The DUF1259 domain-containing protein from Sporomusaceae poses a mixed chemical problem. The site combines a strand edge, whose backbone needs hydrogen-bond partners, with a helix where nonpolar side chains lie among polar and charged ones. All structures and binding outcomes here are computed, and none has been measured experimentally.

Target sequence: MAKPDTLCKELANILGGKASNNNGICEVQVQRTDIDVTIMGISSPAAAAHMFIFQRYTNNQRALNLGDMVLVQDEVPQVIRELANRDITIGAVHNHWIFDEPHLIYIHVQAIMKPRTFAQRIAEVLAIINESRTPEDDIDDDDMGDDDDY

Starting 78-residue minibinder: MDFKKIKPDGSSKEVETPEGGVITVTKDGDIYSYSYKDDFLSVELRFNPDDPSMEAEFADILIAVRDYSVKLREKLSQ

Folding the sequences together gives this model.
């Protein structure tokens, strides 16, 4: 029999994030470490975290699942389609900040379904985004001392 | 140009979509605000129009939002 804290940690493992349980509400924070966010020229890793909330997840096996996903601008159209394909409802799309680099867009999602199902479907969407970002999107400094490059 | 010419004529402009949503474009100083609202979701995107990378990508976002809303309305009407 899985206890609430055990399920919350399992959901965090599925999502690749960190779990906290607060008054029977499971919260999972998923840090995006693949982007370097500045707001008004100041580094802000705090702005680059997804947040997911699971409520009533030990009652009748279905839960109210909520999310606030942080995306860079060019990821948004595909994420909207992939969420819709997985029966996840989108309630709002907006930016929180201006003068941010890269430009960040937040999508609010909701679904009543089993929490493992929700976490798994979100993880699939995040994996699709991750596959679209190659190491070449990061600055990969060419080795100036590399003599095998003819 | 129909929707390409939705500009604030002063501080704002509203355009109704055939599906019953409302597009609002607002200008406040150097910041444009594009919003779309219908019975199911709201979208609000704010950008500096002098940044062409922001403007070019917002169209793709609005198309995806509209496609999502149309499909949702069709699903709920069954």
């Amino acid at each position: 029999m899985a206890k609430p804290d055990t399920l919350c940690k399992e959901l965090a493992n599925i999502l690749g994030g960190k779990a906290s349980n607060n008054n029977g509400i499971c919260e999972v924070q998923v840090q995006r470490t693949d982007i370097d966010v500045t707001i008004m020229g100041i580094s802000s890793p705090a702005a680059a975290a997804h947040m997911f909330i699971f409520q009533r997840y030990t009652n009748n096996q279905r839960a109210l699942n909520l999310g606030d996903m942080v995306l860079v601008q060019d990821e948004v159209p595909q994420v909207i389609r992939e969420l819709a394909n997985r029966d996840i409802t989108i309630g709002a799309v907006h930016n929180h900040w201006i003068f941010d680099e890269p430009h960040l867009i937040y999508i609010h999602v909701q679904a009543i379904m089993k929490p493992r199902t929700f976490a798994q479907r979100i993880a699939e969407v995040l994996a699709i985004i991750n596959e679209s970002r190659t190491p070449e999107d990061d600055i990969d400094d060419d080795d100036m001392g590399d003599d095998d490059d003819y | 140009m129909d929707f390409k010419k939705i500009k604030p004529d002063g501080s704002s402009k509203e355009v109704e979509t055939p599906e019953g949503g409302v597009i609002t474009v607002t200008k406040d100083g150097d910041i444009y605000s594009y919003s779309y609202k219908d019975d199911f979701l709201s979208v609000e995107l704010r950008f500096n129009p002098d940044d062409p990378s922001m403007e070019a990508e917002f169209a793709d976002i609005l198309i995806a939002v509209r496609d999502y809303s149309v499909k949702l309305r069709e699903k709920l009407s069954q």

The binder's fourth strand, S42 to R46, pairs with target G91, V93 and N95. Its helix lays I61, A64 and Y68 against the target helix from V76 to A84. This design is the first baseline, and each new design is made from and compared with the baseline of the moment. Mutations always refer to the binder.

## Design 1: E57D

E57D, in the helix, leaves predicted binding about the same and is not kept. The shorter aspartate still touches and hydrogen-bonds to target Q73 while avoiding the like charge of target D74. That repulsion appears to cost little.

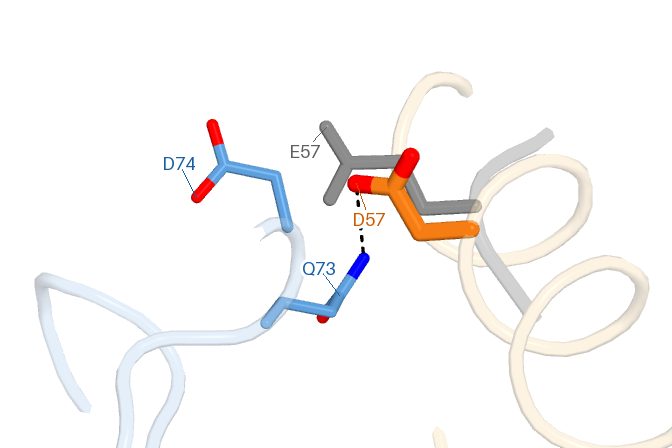
E57D beside target Q73 and D74, with the old side chain gray, the new one orange and target residues blue. The close-ups each come from a single predicted structure, whose polar contacts are dashed; the text goes by what most predictions agree on, which may be fewer bonds.

## Design 2: I63E and L72R

The helix mutations I63E and L72R give a better predicted binder, which becomes the baseline. L72 has no stable partner, whereas the longer arginine donates a hydrogen bond to the backbone of target I90. Position 63 makes no lasting contact in either form, so R72 is the likelier contributor, though the two are not tested apart.

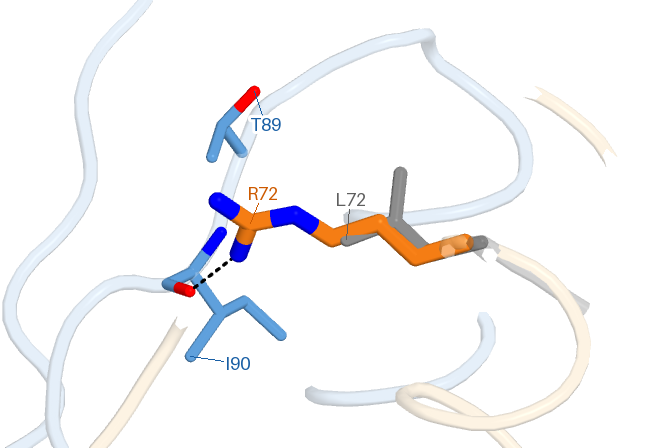
L72R with target T89 and I90.

## Design 3: L41M

With L41M, the design is neither a better nor a poorer predicted binder, and leucine stays. Both side chains rest against target G91 from the loop before the pairing strand, suggesting that either medium-sized nonpolar group can cover this spot.

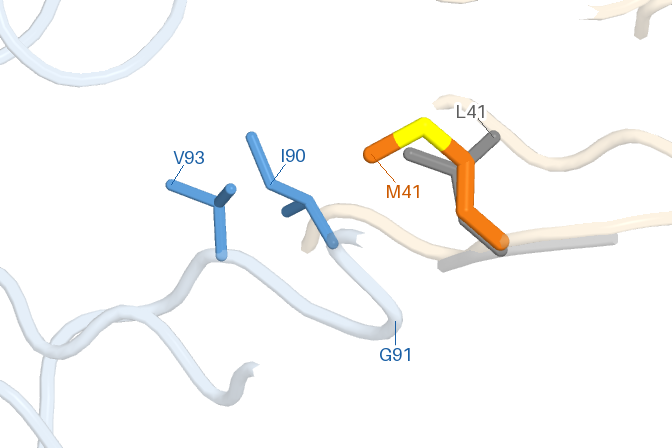
L41M near target I90, G91 and V93.

## Design 4: D60E

D60E makes a much better predicted binder and is carried forward. Either acid only grazes target P77 from the helix, so local contacts do not explain the gain. Elsewhere, binder R46 and F47 engage target H103 and binder N48 bonds to the backbone of target F99, while some helix packing is lost. The extra methylene may act indirectly on how the binder sits.

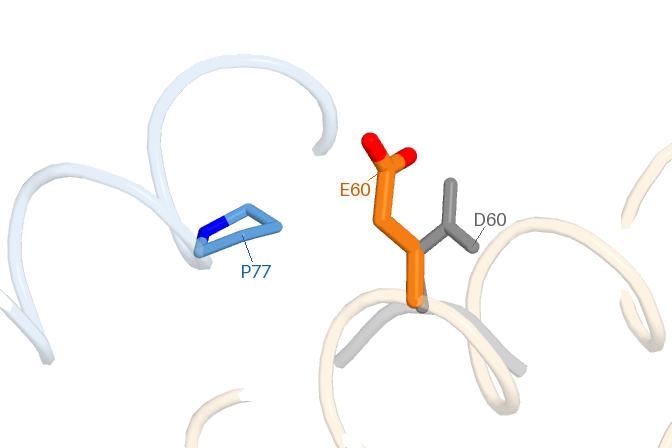
D60E next to target P77.

## Design 5: A64L and K75Y

Combining A64L and K75Y in the helix yields a poorer predicted binder, and both are dropped. Leucine meets target P77 and I80 just as alanine does, while tyrosine gives up lysine's salt bridge to target D87. The lost charge pair or the added bulk between the helices could be responsible.

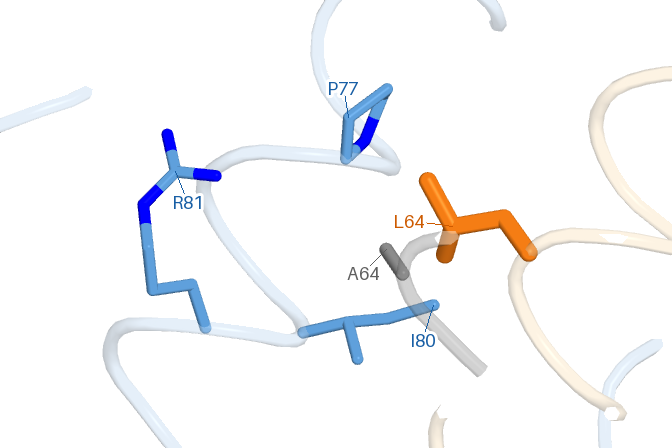
A64L facing target P77, I80 and R81.

## Design 6: S42T

S42T is a much poorer predicted binder, so serine remains. Serine's backbone pairs with target G91 and V93, but threonine keeps only the V93 link. Threonine generally suits strands, yet its extra methyl group may fit awkwardly at this end of the pairing.

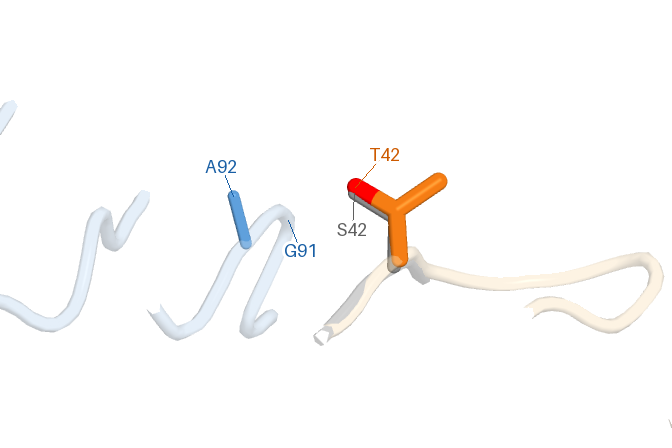
S42T alongside target G91 and A92.

## Design 7: V43K

V43K produces a much poorer predicted binder and is discarded. Valine, in the pairing strand, sits against target V93. With lysine, the binder cannot be placed reliably, so there are no new contacts to read. A plausible cause is the cost of burying a charge in a nonpolar seam.

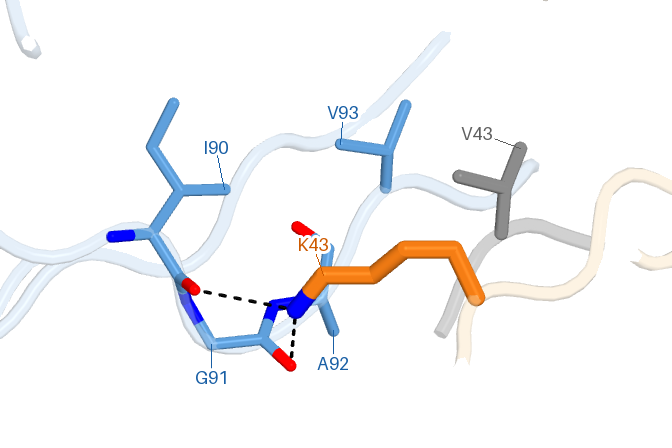
V43K with target I90, G91, A92 and V93.

## Design 8: T24V, P52D and S77A

Together, T24V, P52D and S77A give a comparable predicted binder, and the baseline stands. Position 24 in the second strand and positions 52 and 77 in the helix have no consistent target contact before or after. A salt bridge appears between binder D67 and target R81 without a net benefit.

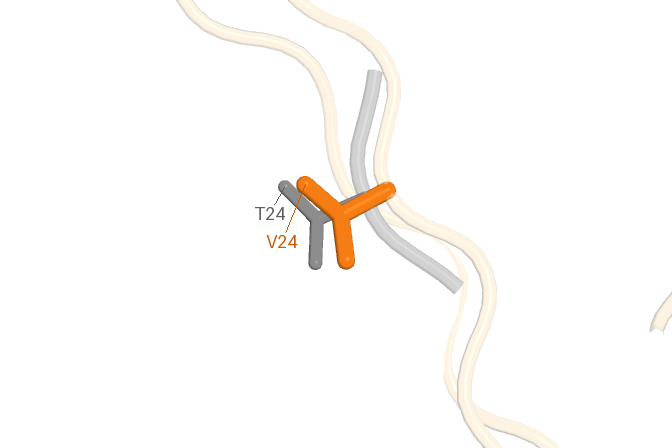
T24V, with no target residue near enough to draw.

## Design 9: F40L, N48L and K71V

F40L, N48L and K71V make a better predicted binder, and all three enter the baseline. On the helix, K71 only brushes target N85, whereas valine settles against target A84. In the loop after the pairing strand, L48 gives up asparagine's hydrogen bonds to the backbone of target F99 and D100 but still contacts F99. Loop position 40 remains at the fringe of target I90. Nonpolar packing may explain the gain, but no single mutation can be credited.

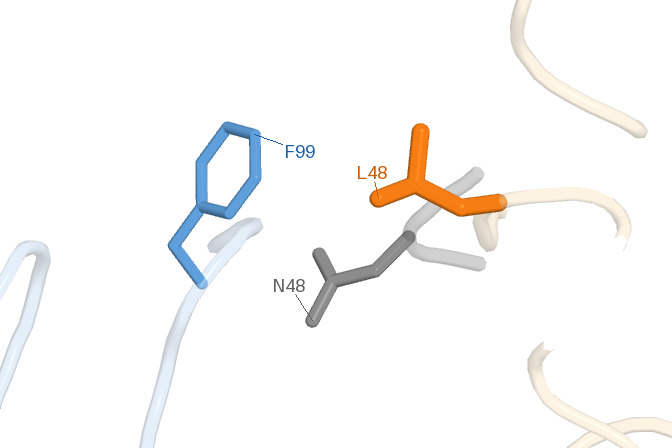
N48L by target F99, with the old binder overlaid on the new pose.

## Design 10: K13V and S42T

Pairing K13V with S42T results in a poorer predicted binder, and neither is retained. Position 13, in the first strand, has no steady partner either way. This time T42 keeps the backbone bonds to both target G91 and V93. Threonine remains the main suspect given design 6, but a broken bond cannot explain both results.

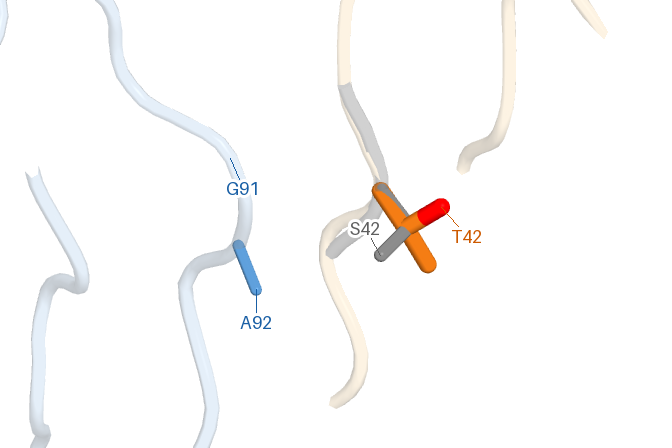
S42T opposite target G91 and A92.

## Design 11: T24V, E57L and A59V

Predicted binding is essentially unchanged by T24V, E57L and A59V, so none is adopted. L57 preserves glutamate's packing against target Q73 and I105 and adds target P77, while positions 24 and 59 stay off the interface. Binder L45 loses its contacts with target H94 and I105, perhaps offsetting that addition. Position 57 does not seem to need a charge.

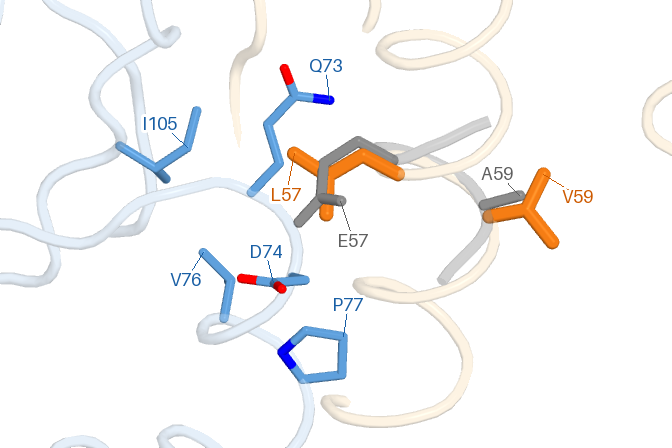
E57L and A59V with target Q73, D74, V76, P77 and I105.

## Design 12: R46L and E63N

The design carrying R46L and E63N is a poorer predicted binder and is set aside. L46 retains the strand's backbone bond to target N95 and adds packing against target N95 and I98. Position 63 skims target R81 in both forms. The loss may reflect a shifted helix, since binder S53, M54 and I61 each lose contact with part of the target.

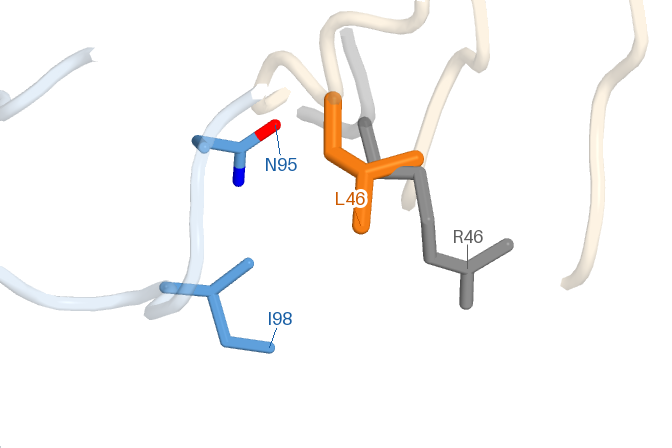
R46L beside target N95 and I98.

## Design 13: L41V, R46K and I61F

L41V, R46K and I61F give a much poorer predicted binder, leaving the baseline in place. The shorter V41 touches target I90 but no longer G91, and K46 keeps the backbone bond to target N95. F61 holds target V76 and trades V93 for Q73, P77 and I105, while binder L45 loses its packing. The ring may crowd the space between helix and strand, though its effect is not isolated.

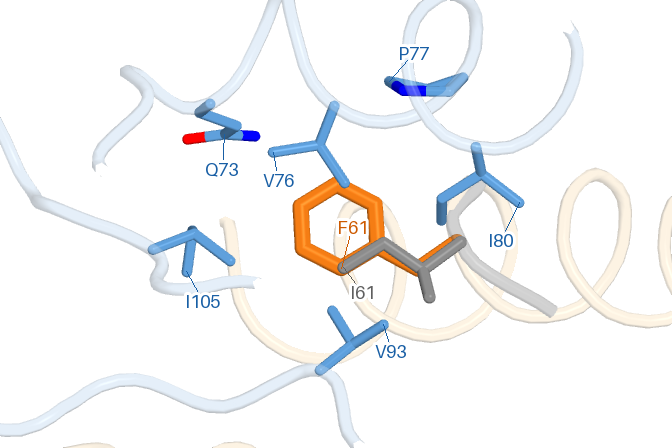
I61F among target Q73, V76, P77, I80, V93 and I105.

## Design 14: L48N and R72L

Restoring two starting residues through L48N and R72L makes a much poorer predicted binder, and neither reversal is kept. In the baseline, R72 lies against target A84, forms a salt bridge with D87 and hydrogen-bonds to T89; leucine does none of this. N48 hardly reaches target F99, which L48 covers. Both losses may matter, and a new salt bridge from binder K75 to target D87 does not make up for them.

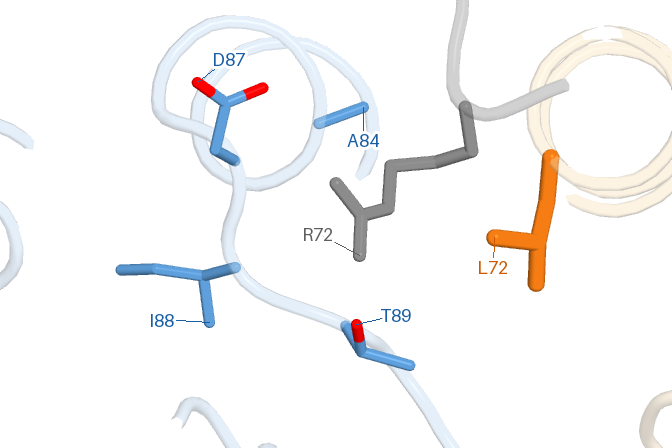
R72L with target A84, D87, I88 and T89.

## Design 15: L41G, R46Q and L48Q

With L41G, R46Q and L48Q, the design is a much poorer predicted binder and goes no further. Glycine removes the side chain that covers target I90 and G91 and may loosen the loop. Q46 keeps the backbone bond to target N95 and adds one to H103, while Q48 still meets target F99. This points toward L41G without proving it.

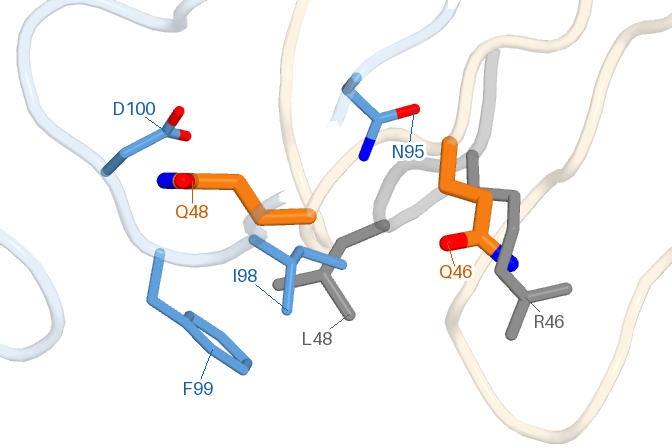
R46Q and L48Q near target N95, I98, F99 and D100.

## Design 16: A64Y and R72W

A64Y and R72W yield a much poorer predicted binder and are rejected. Alanine fits against target P77, I80 and R81, whereas tyrosine contacts only P77. Tryptophan touches target D87 and T89 but lacks arginine's salt bridge and hydrogen bond. Bulk at 64 may push the helices apart, compounding the loss of polar bonds at 72.

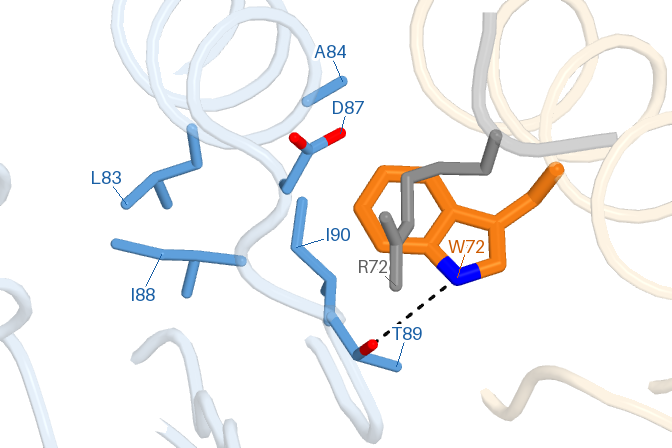
R72W with target L83, A84, D87, I88, T89 and I90.

## What the predictions favor

Design 9 is the best overall, a much better predicted binder than the start, with a confidently modelled interface. It carries F40L, N48L, D60E, I63E, K71V and L72R.

Final sequence: MDFKKIKPDGSSKEVETPEGGVITVTKDGDIYSYSYKDDLLSVELRFLPDDPSMEAEFAEILEAVRDYSVVRREKLSQ

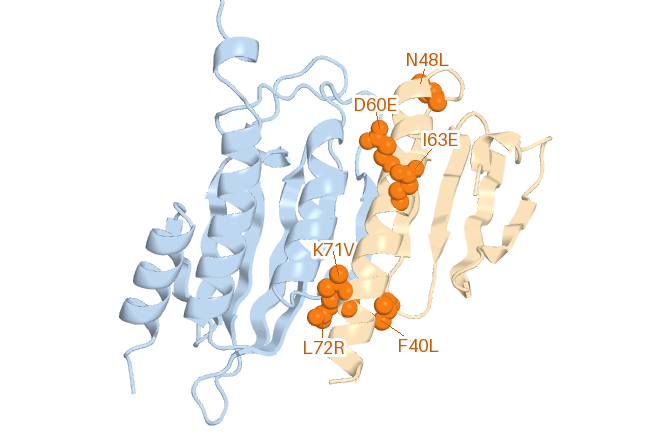
The final complex, with the target pale blue, the binder pale orange and side chains that differ from the start shown as orange spheres.

The predictions favor a binder strand at 42 to 46 bonded through its backbone to target G91, V93 and N95, with serine at 42 and nonpolar V43 and L45. Flanking it, leucine or methionine at 41 covers target G91, and leucine at 48 meets target F99.

On the binder helix, they favor aliphatic I61, small A64, aromatic Y68 and compact V71 against the target's nonpolar surface, with arginine at 72 reaching target D87 and T89. Glutamate is strongly preferred to aspartate at 60 for unclear reasons, while 57 is tolerant. The roles of L45 and Y68 rest on modelled contacts alone.

The clearest things to avoid are threonine at 42 and lysine at 43. Designs with several mutations also argue, less directly, against shrinking 41, replacing R46, enlarging 61 or 64, and removing the positive charge at 72.